# A nanobody against a Bacillaceae DUF2268 protein

An exposed glutamate on a helix marked one edge of the site on this target, a DUF2268 domain-containing protein from Bacillaceae. Hydrophobic side chains lay beside it, and beyond them ran a loop carrying a proline and several charged residues. The binder was a 113-residue nanobody, numbered here sequentially rather than by an antibody scheme.

Target sequence: MSQIAPMDLYQHRGDLDSFLLKNLSPLVNENTWMKEWKQIAERFQLFKFKELTEGEAEAYSWDAKRVNEIIDETINNARNHLSFDEVTVTVFPAIPFPWHKKLPQSMWTNGFTNGPNNIQIAVLPEPDEDFLSYMIAHELHHAIPCNPIYDLTLDTFSLAEWFKMEGGAEFFSLSLYPDKRWWKDEFTSEVELNYWREAKSVYDSTDGKTKNLFTFGNPKQGIPYMAGYAFAYHLFLAFAEVYPDKTFEDLLLIKPESFLENYQENGLEKM

Starting nanobody: QVQLQESGGGLVQPGGSLRLSCAASGTISRFYPMGWYRQAPGKERELVASIVGPRIINYAESVEGRFTISRDNVKNTLYLQMNSLKPEDTAMYYCRDFRRDSWGQGTQVTVSS

Backbone model:
Amino acid sequence: MSQIAPMDLYQHRGDLDSFLLKNLSPLVNENTWMKEWKQIAERFQLFKFKELTEGEAEAYSWDAKRVNEIIDETINNARNHLSFDEVTVTVFPAIPFPWHKKLPQSMWTNGFTNGPNNIQIAVLPEPDEDFLSYMIAHELHHAIPCNPIYDLTLDTFSLAEWFKMEGGAEFFSLSLYPDKRWWKDEFTSEVELNYWREAKSVYDSTDGKTKNLFTFGNPKQGIPYMAGYAFAYHLFLAFAEVYPDKTFEDLLLIKPESFLENYQENGLEKM
Amino acid sequence: QVQLQESGGGLVQPGGSLRLSCAASGTISRFYPMGWYRQAPGKERELVASIVGPRIINYAESVEGRFTISRDNVKNTLYLQMNSLKPEDTAMYYCRDFRRDSWGQGTQVTVSS
């Protein structure tokens, strides 16, 4: 695992392309979602950090040893429940998304799984440690090499596949680290009912605009930011009620439509 | 929405026991991920125990072996059995519903010599 601190980006600001090429190229291959190192740099906005002053770069630093300890502890805990190979974890500085503004600054972390065994996380100084573990556990679930999502392309990746992928990861992470999550208060029962009424007719869709709407939300259309994550978690809760003996490994192999069909028969609308 | 009501707190001697209850009302499923938290004066609220999956129960290191979380699905009630109580366990105890991220009003536990 490796960490690229704001000070590293500042110190190499004169030839940042070469520095990032060297450090990010090992993170891409034929099995990763992002095929070029620049896509990683763009996703984490790493070129923006060359604009910091030295003092800003120092102030943006985190405790690298403690972050490594949290990563190792989280991986060890996850191995009690799922089997997976050695995972590459790379740490970047965080730039908060708009939906972070409803969270304490210590929770302005995020994560991305770029492919099997390949996780990237972004942190701020003094991150909330439980929240960081929750984010890492979510990404570890995605990173399992036998995950069926690695048999899909973007064109075959339906909204239902997305619900299973993210719902499974969220269910796993909140089972291990239930204290904090980034979506709450906005996904009320009324919001969930309205969401489902619209989603149930389109979850087989592979259309990008449909997927973006139901996954990342649009408050102007009555769908909170990141509502898809909350809904997908609720799909798994409803499924676990009916099938409480399924293991995390069992759930990984269950078809997406089985969760949605179960929700139709046993979910919130039926209460 | 689920509404949560804690009970069972009180004054107890060191080494004693208490059983906290959290009654859940409203629309309740058989499975409902829940936890117990406590907040001592001047301290932040901390997770004490959680039951978040059919076979997934977590305890804070400070209470492991002394406290037991359990759930009665017929009564829709979450319990916290607290044995071998110590003065350090003095706090307001809250139950939390993780599905909707909602909280009860709390019940006071005081362990005093």

All structures were computed, and every verdict on binding was a prediction from the modelled interface, with nothing measured.

That glutamate, the target's E241, initially met S29, R30 and F31 of the binder's CDR1. In CDR2, V52 and I56 rested against target S175. From CDR3, R96 formed a salt bridge with target D179, F98 lay on target P178, and R99 and R100 both paired with target E192. A script chose the substitutions, making each variant from the template, meaning the best design so far.

## CDR1 and CDR3 across the site

With S29L, F98W and R99K, the modelled interface deteriorated sharply. In the template, S29 had hydrogen-bonded to target E241, F98 had covered P178, and R99 had combined its salt bridge with packing against target H234 and L237. Leucine lacks the hydroxyl, tryptophan is bulkier, and lysine keeps the charge without the flat guanidinium group. No reliable pose emerged to distinguish these possible costs.

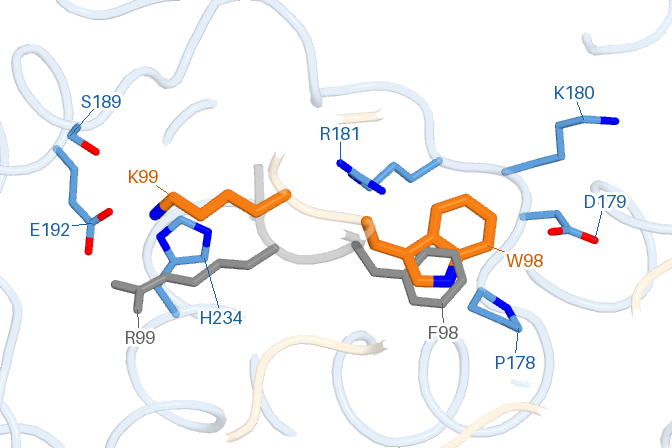
R99K and F98W near target P178, R181, E192 and H234, with old side chains gray, new ones orange and target residues blue. Throughout, dashed lines are the polar contacts of just the one model drawn; only those that persist from model to model count as bonds in the text.

The variant carrying S29Y, R99D and D101K ranked worse than the template. Lysine at 101 might have relieved the repulsion between D101 and target D185, but aspartate at 99 put a negative charge where arginine had paired with target E192. The placement was too uncertain to confirm either effect, or to show what the tyrosine did.

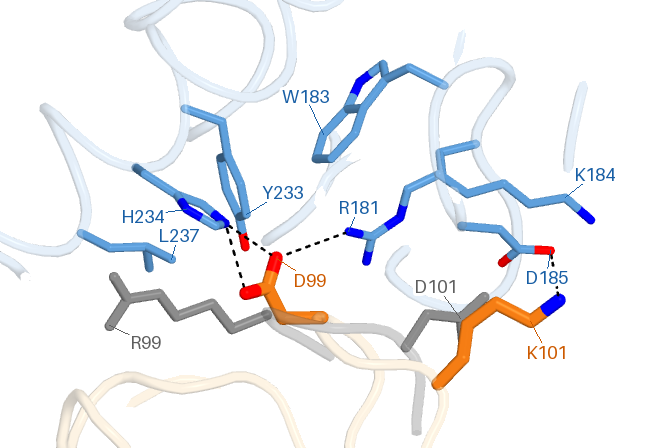
R99D and D101K with target K184, D185, H234 and L237.

R30I, F31L and P54G together scored far below the template, again without a dependable pose. R30 and F31 had both leaned on target E241, while P54 had no steady partner. Losing a positive charge near the glutamate or loosening CDR2 with glycine could have contributed.

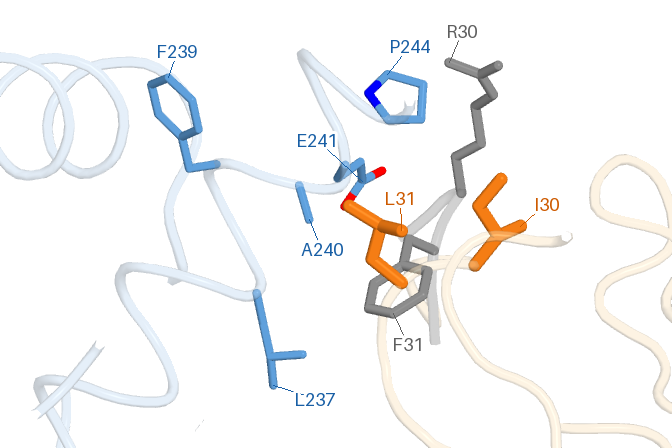
F31L and R30I laid onto the template's pose, beside target L237, A240 and E241.

Combining T27W, N58Q and R100G made the modelled interface deteriorate. The binder shifted, with W27 newly reaching target E241 and M271, and Q58 turning a glancing contact into a hydrogen bond to the target's L176 backbone. Glycine, however, surrendered R100's salt bridge to E192 and its hydrogen bonds to target S189, H234 and the F187 backbone. That loss plausibly outweighed the gains, although it was not tested alone.

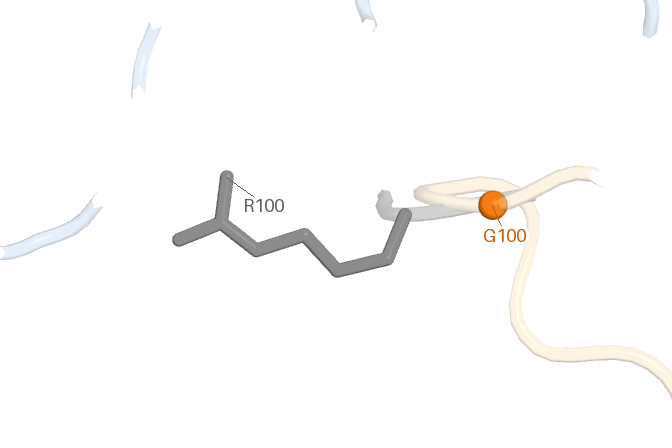
R100G with the old binder laid onto the new pose, and no target residue close enough to be drawn.

## CDR1 beside E241

S29I alone ranked far worse. Serine had offered target E241 a small hydrogen-bond donor, which a branched hydrocarbon cannot supply. That suggested this arrangement favored a compact polar residue, though the variant's own contacts could not be established.

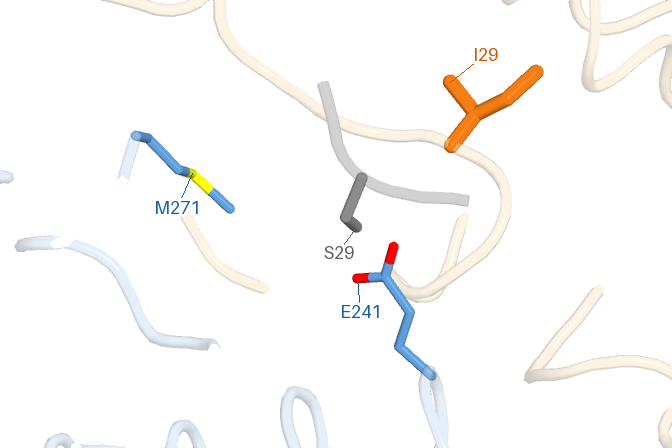
S29I laid onto the template's pose, near target E241 and M271.

On its own, S29Y scored below the template. The ring lay against target E241 and M271, but its more distant hydroxyl did not reproduce serine's hydrogen bond. Other contacts rearranged, with binder Y32 replacing P33 on target L237. The added bulk apparently did not compensate for the disturbance.

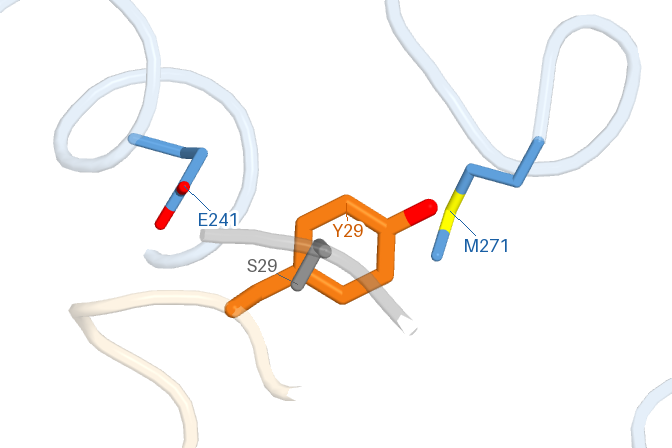
S29Y near target E241 and M271, with the old binder laid onto the new pose.

R30W, F31L and R55K left the ranking essentially unchanged, and the template was retained. W30 preserved the packing and backbone hydrogen bond to target E241, the latter needing no particular side chain. L31 added its own backbone bond to E241 and touched target A238 and M271, while K55 reached target D245. These gains may have been offset in CDR3, where R99 left target L237 and R100 lost its bond to target S189.

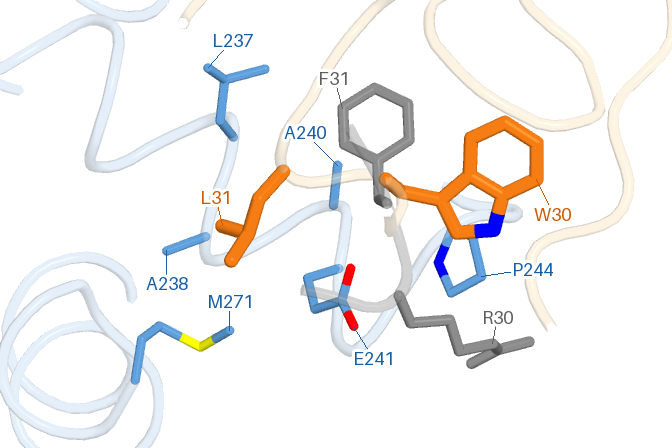
F31L and R30W among target A238, E241 and M271.

## The ring contacts and the start of CDR1

A variant with R30N, F31H and F98N fell far below the template. Both phenylalanines became more polar, including the one covering target P178, and the arginine beside E241 lost its charge. Weaker nonpolar packing was a reasonable suspicion, but there was no trustworthy pose to check.

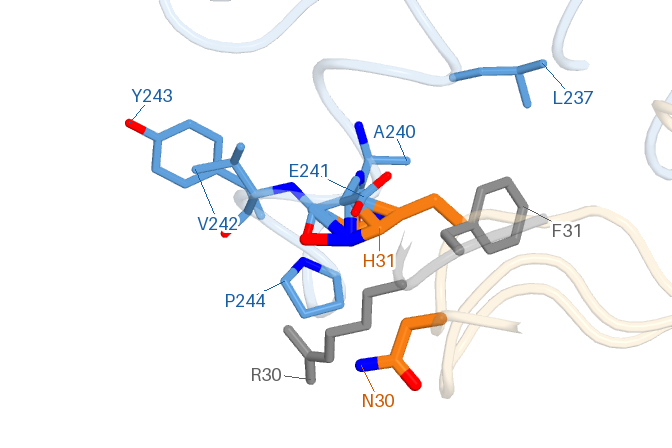
F31H and R30N near target L237, A240 and E241.

F31L, S50G and F98I also ranked much worse and yielded no clear binding geometry. S50 had only grazed target P178, whereas F98 had packed on it and hydrogen-bonded through its backbone to target R181. Since L31 had been tolerated in another combination, the flexible glycine and beta-branched isoleucine were likelier suspects, though neither was isolated.

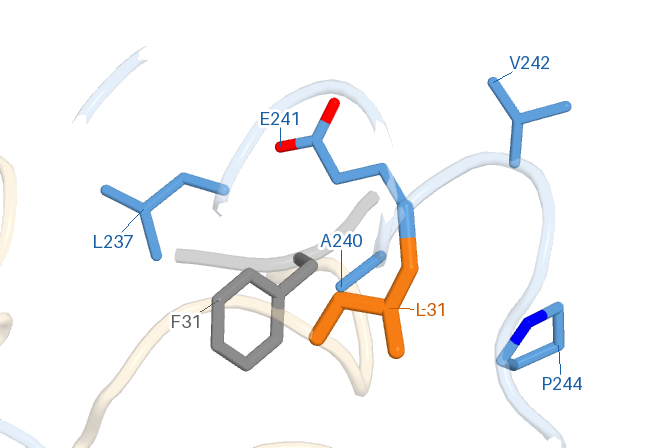
F31L beside target L237, A240, E241 and P244.

The modelled interface deteriorated with F31L, P33S and R99I. Both P33 and R99 had rested on target L237. Serine offers less nonpolar surface than proline, and isoleucine cannot pair with target E192. These explanations remained tentative because the binder's position was unresolved.

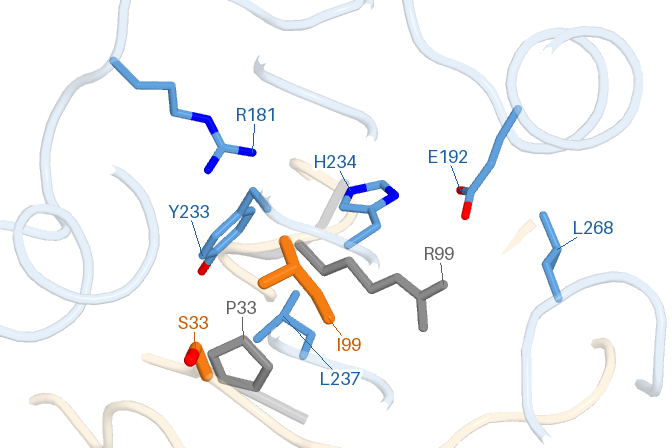
R99I and P33S laid onto the template's pose, near target E192, H234 and L237.

T27Y by itself ranked worse. Threonine had made no consistent target contact, and the tyrosine variant could not be placed with confidence, so the contacts did not explain the result.

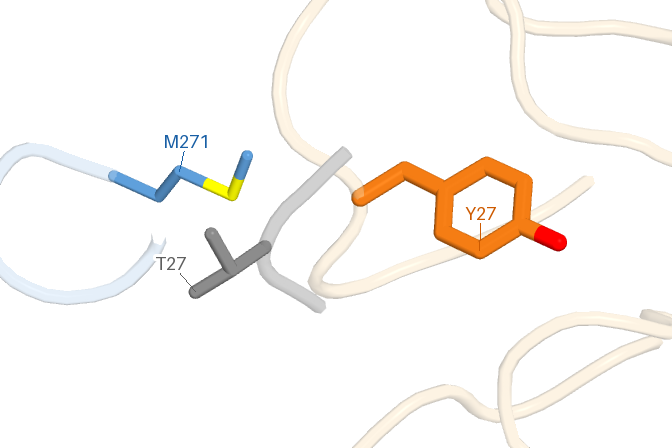
T27Y near target M271.

## Around P178 and along CDR2

With F98L, the modelled interface improved greatly, and this variant became the template. Leucine retained both the packing on target P178 and the backbone hydrogen bond to R181. Elsewhere, binder R30 gained a salt bridge and F31 a backbone bond to target E241, while CDR2 lost some packing on target S175 and F248. A smaller hydrophobic residue may have let the nanobody settle more favorably. Shape probably mattered too, since the earlier combination containing isoleucine here had fared poorly.

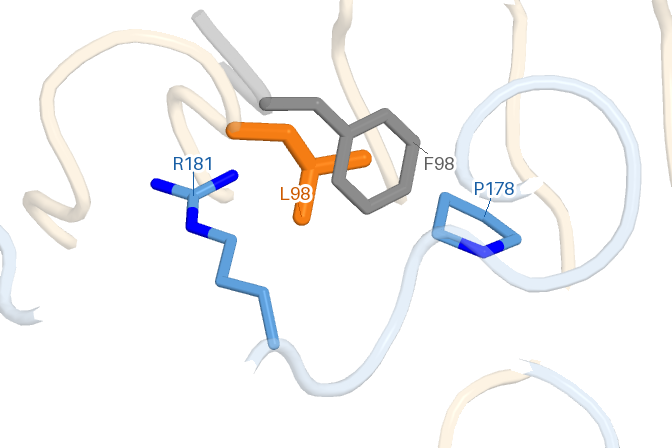
F98L beside target P178 and R181.

F31P, S50Y and L98G scored far below this new template. F31 had by then been packing on target F171, A240, E241 and P244. Proline removed that ring and the backbone NH, glycine removed the side chain covering P178, and tyrosine added bulk nearby. Without a credible pose, the loss could not be apportioned.

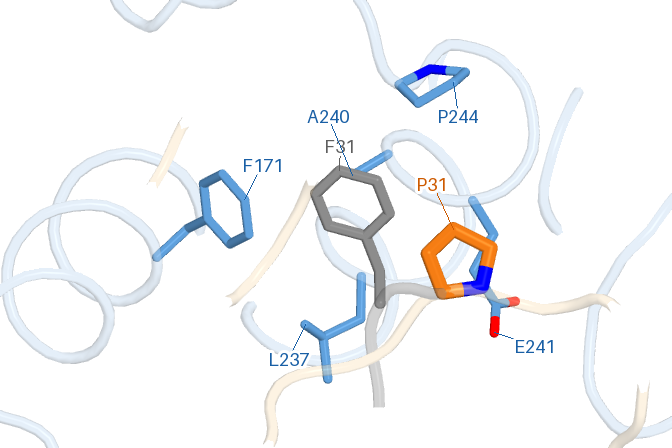
F31P near target F171, A240, E241 and P244.

S50T, I56Q and I57T, made with L98 in place, ranked better and were carried forward. T50 packed on target P178, which serine had only brushed, and hydrogen-bonded to the target's S175 backbone. Q56 traded isoleucine's contact with S175 for packing on target F171 and F248 and a hydrogen bond to the K246 backbone. T57, previously without a steady partner, skimmed target H81 and S175.

The pose also shifted: S29 and R30 lost their hydrogen bonds to target E241, and R30 bonded to the target's N266 backbone. Side chains combining nonpolar surface with a polar group seemed to suit this mixed patch, but no single substitution could take the credit.

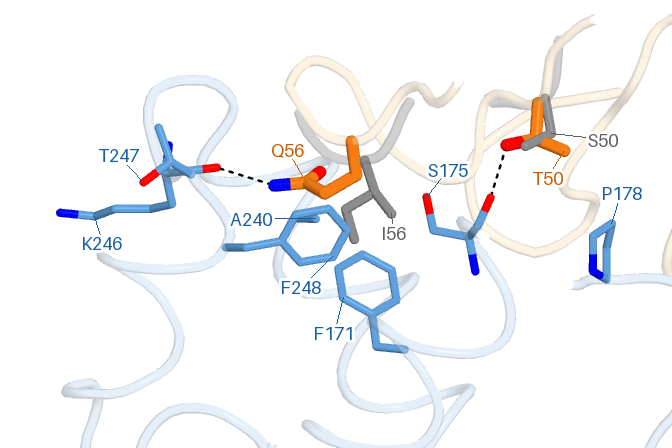
I56Q and S50T near target F171, S175, P178, K246 and F248, with the old binder laid onto the new pose.

## The resulting interface

The best design carried S50T, I56Q, I57T and F98L. It ranked far better than the start, with moderate confidence in its predicted interface.

Final nanobody: QVQLQESGGGLVQPGGSLRLSCAASGTISRFYPMGWYRQAPGKERELVATIVGPRQTNYAESVEGRFTISRDNVKNTLYLQMNSLKPEDTAMYYCRDLRRDSWGQGTQVTVSS

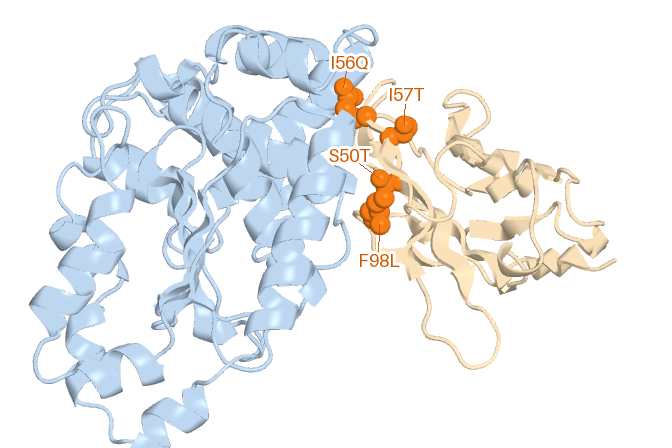
The whole final complex, with the target pale blue, the binder pale orange and the side chains that differ from the start as orange spheres.

## What the target wants

The predictions favored compact nonpolar cover for target P178, most clearly leucine at binder position 98, joined by L47 and T50. They also favored CDR2 side chains able to pack while hydrogen-bonding to exposed target backbone, as T50 and Q56 did.

Target acids had complementary binder partners in the final model: Y37 and R96 for D179, R99 for E192, and framework R71 and N73 for E241. Binder F31 supplied a hydrophobic ring against target A238, Y263, L268 and M271, with P33 on L237.

In the starting pose, the predictions disfavored isoleucine or tyrosine at binder position 29 and tyrosine at 27. Replacing R99 or R100, or putting tryptophan, asparagine, isoleucine or glycine at 98, also looked best avoided, although that evidence came only from combined substitutions.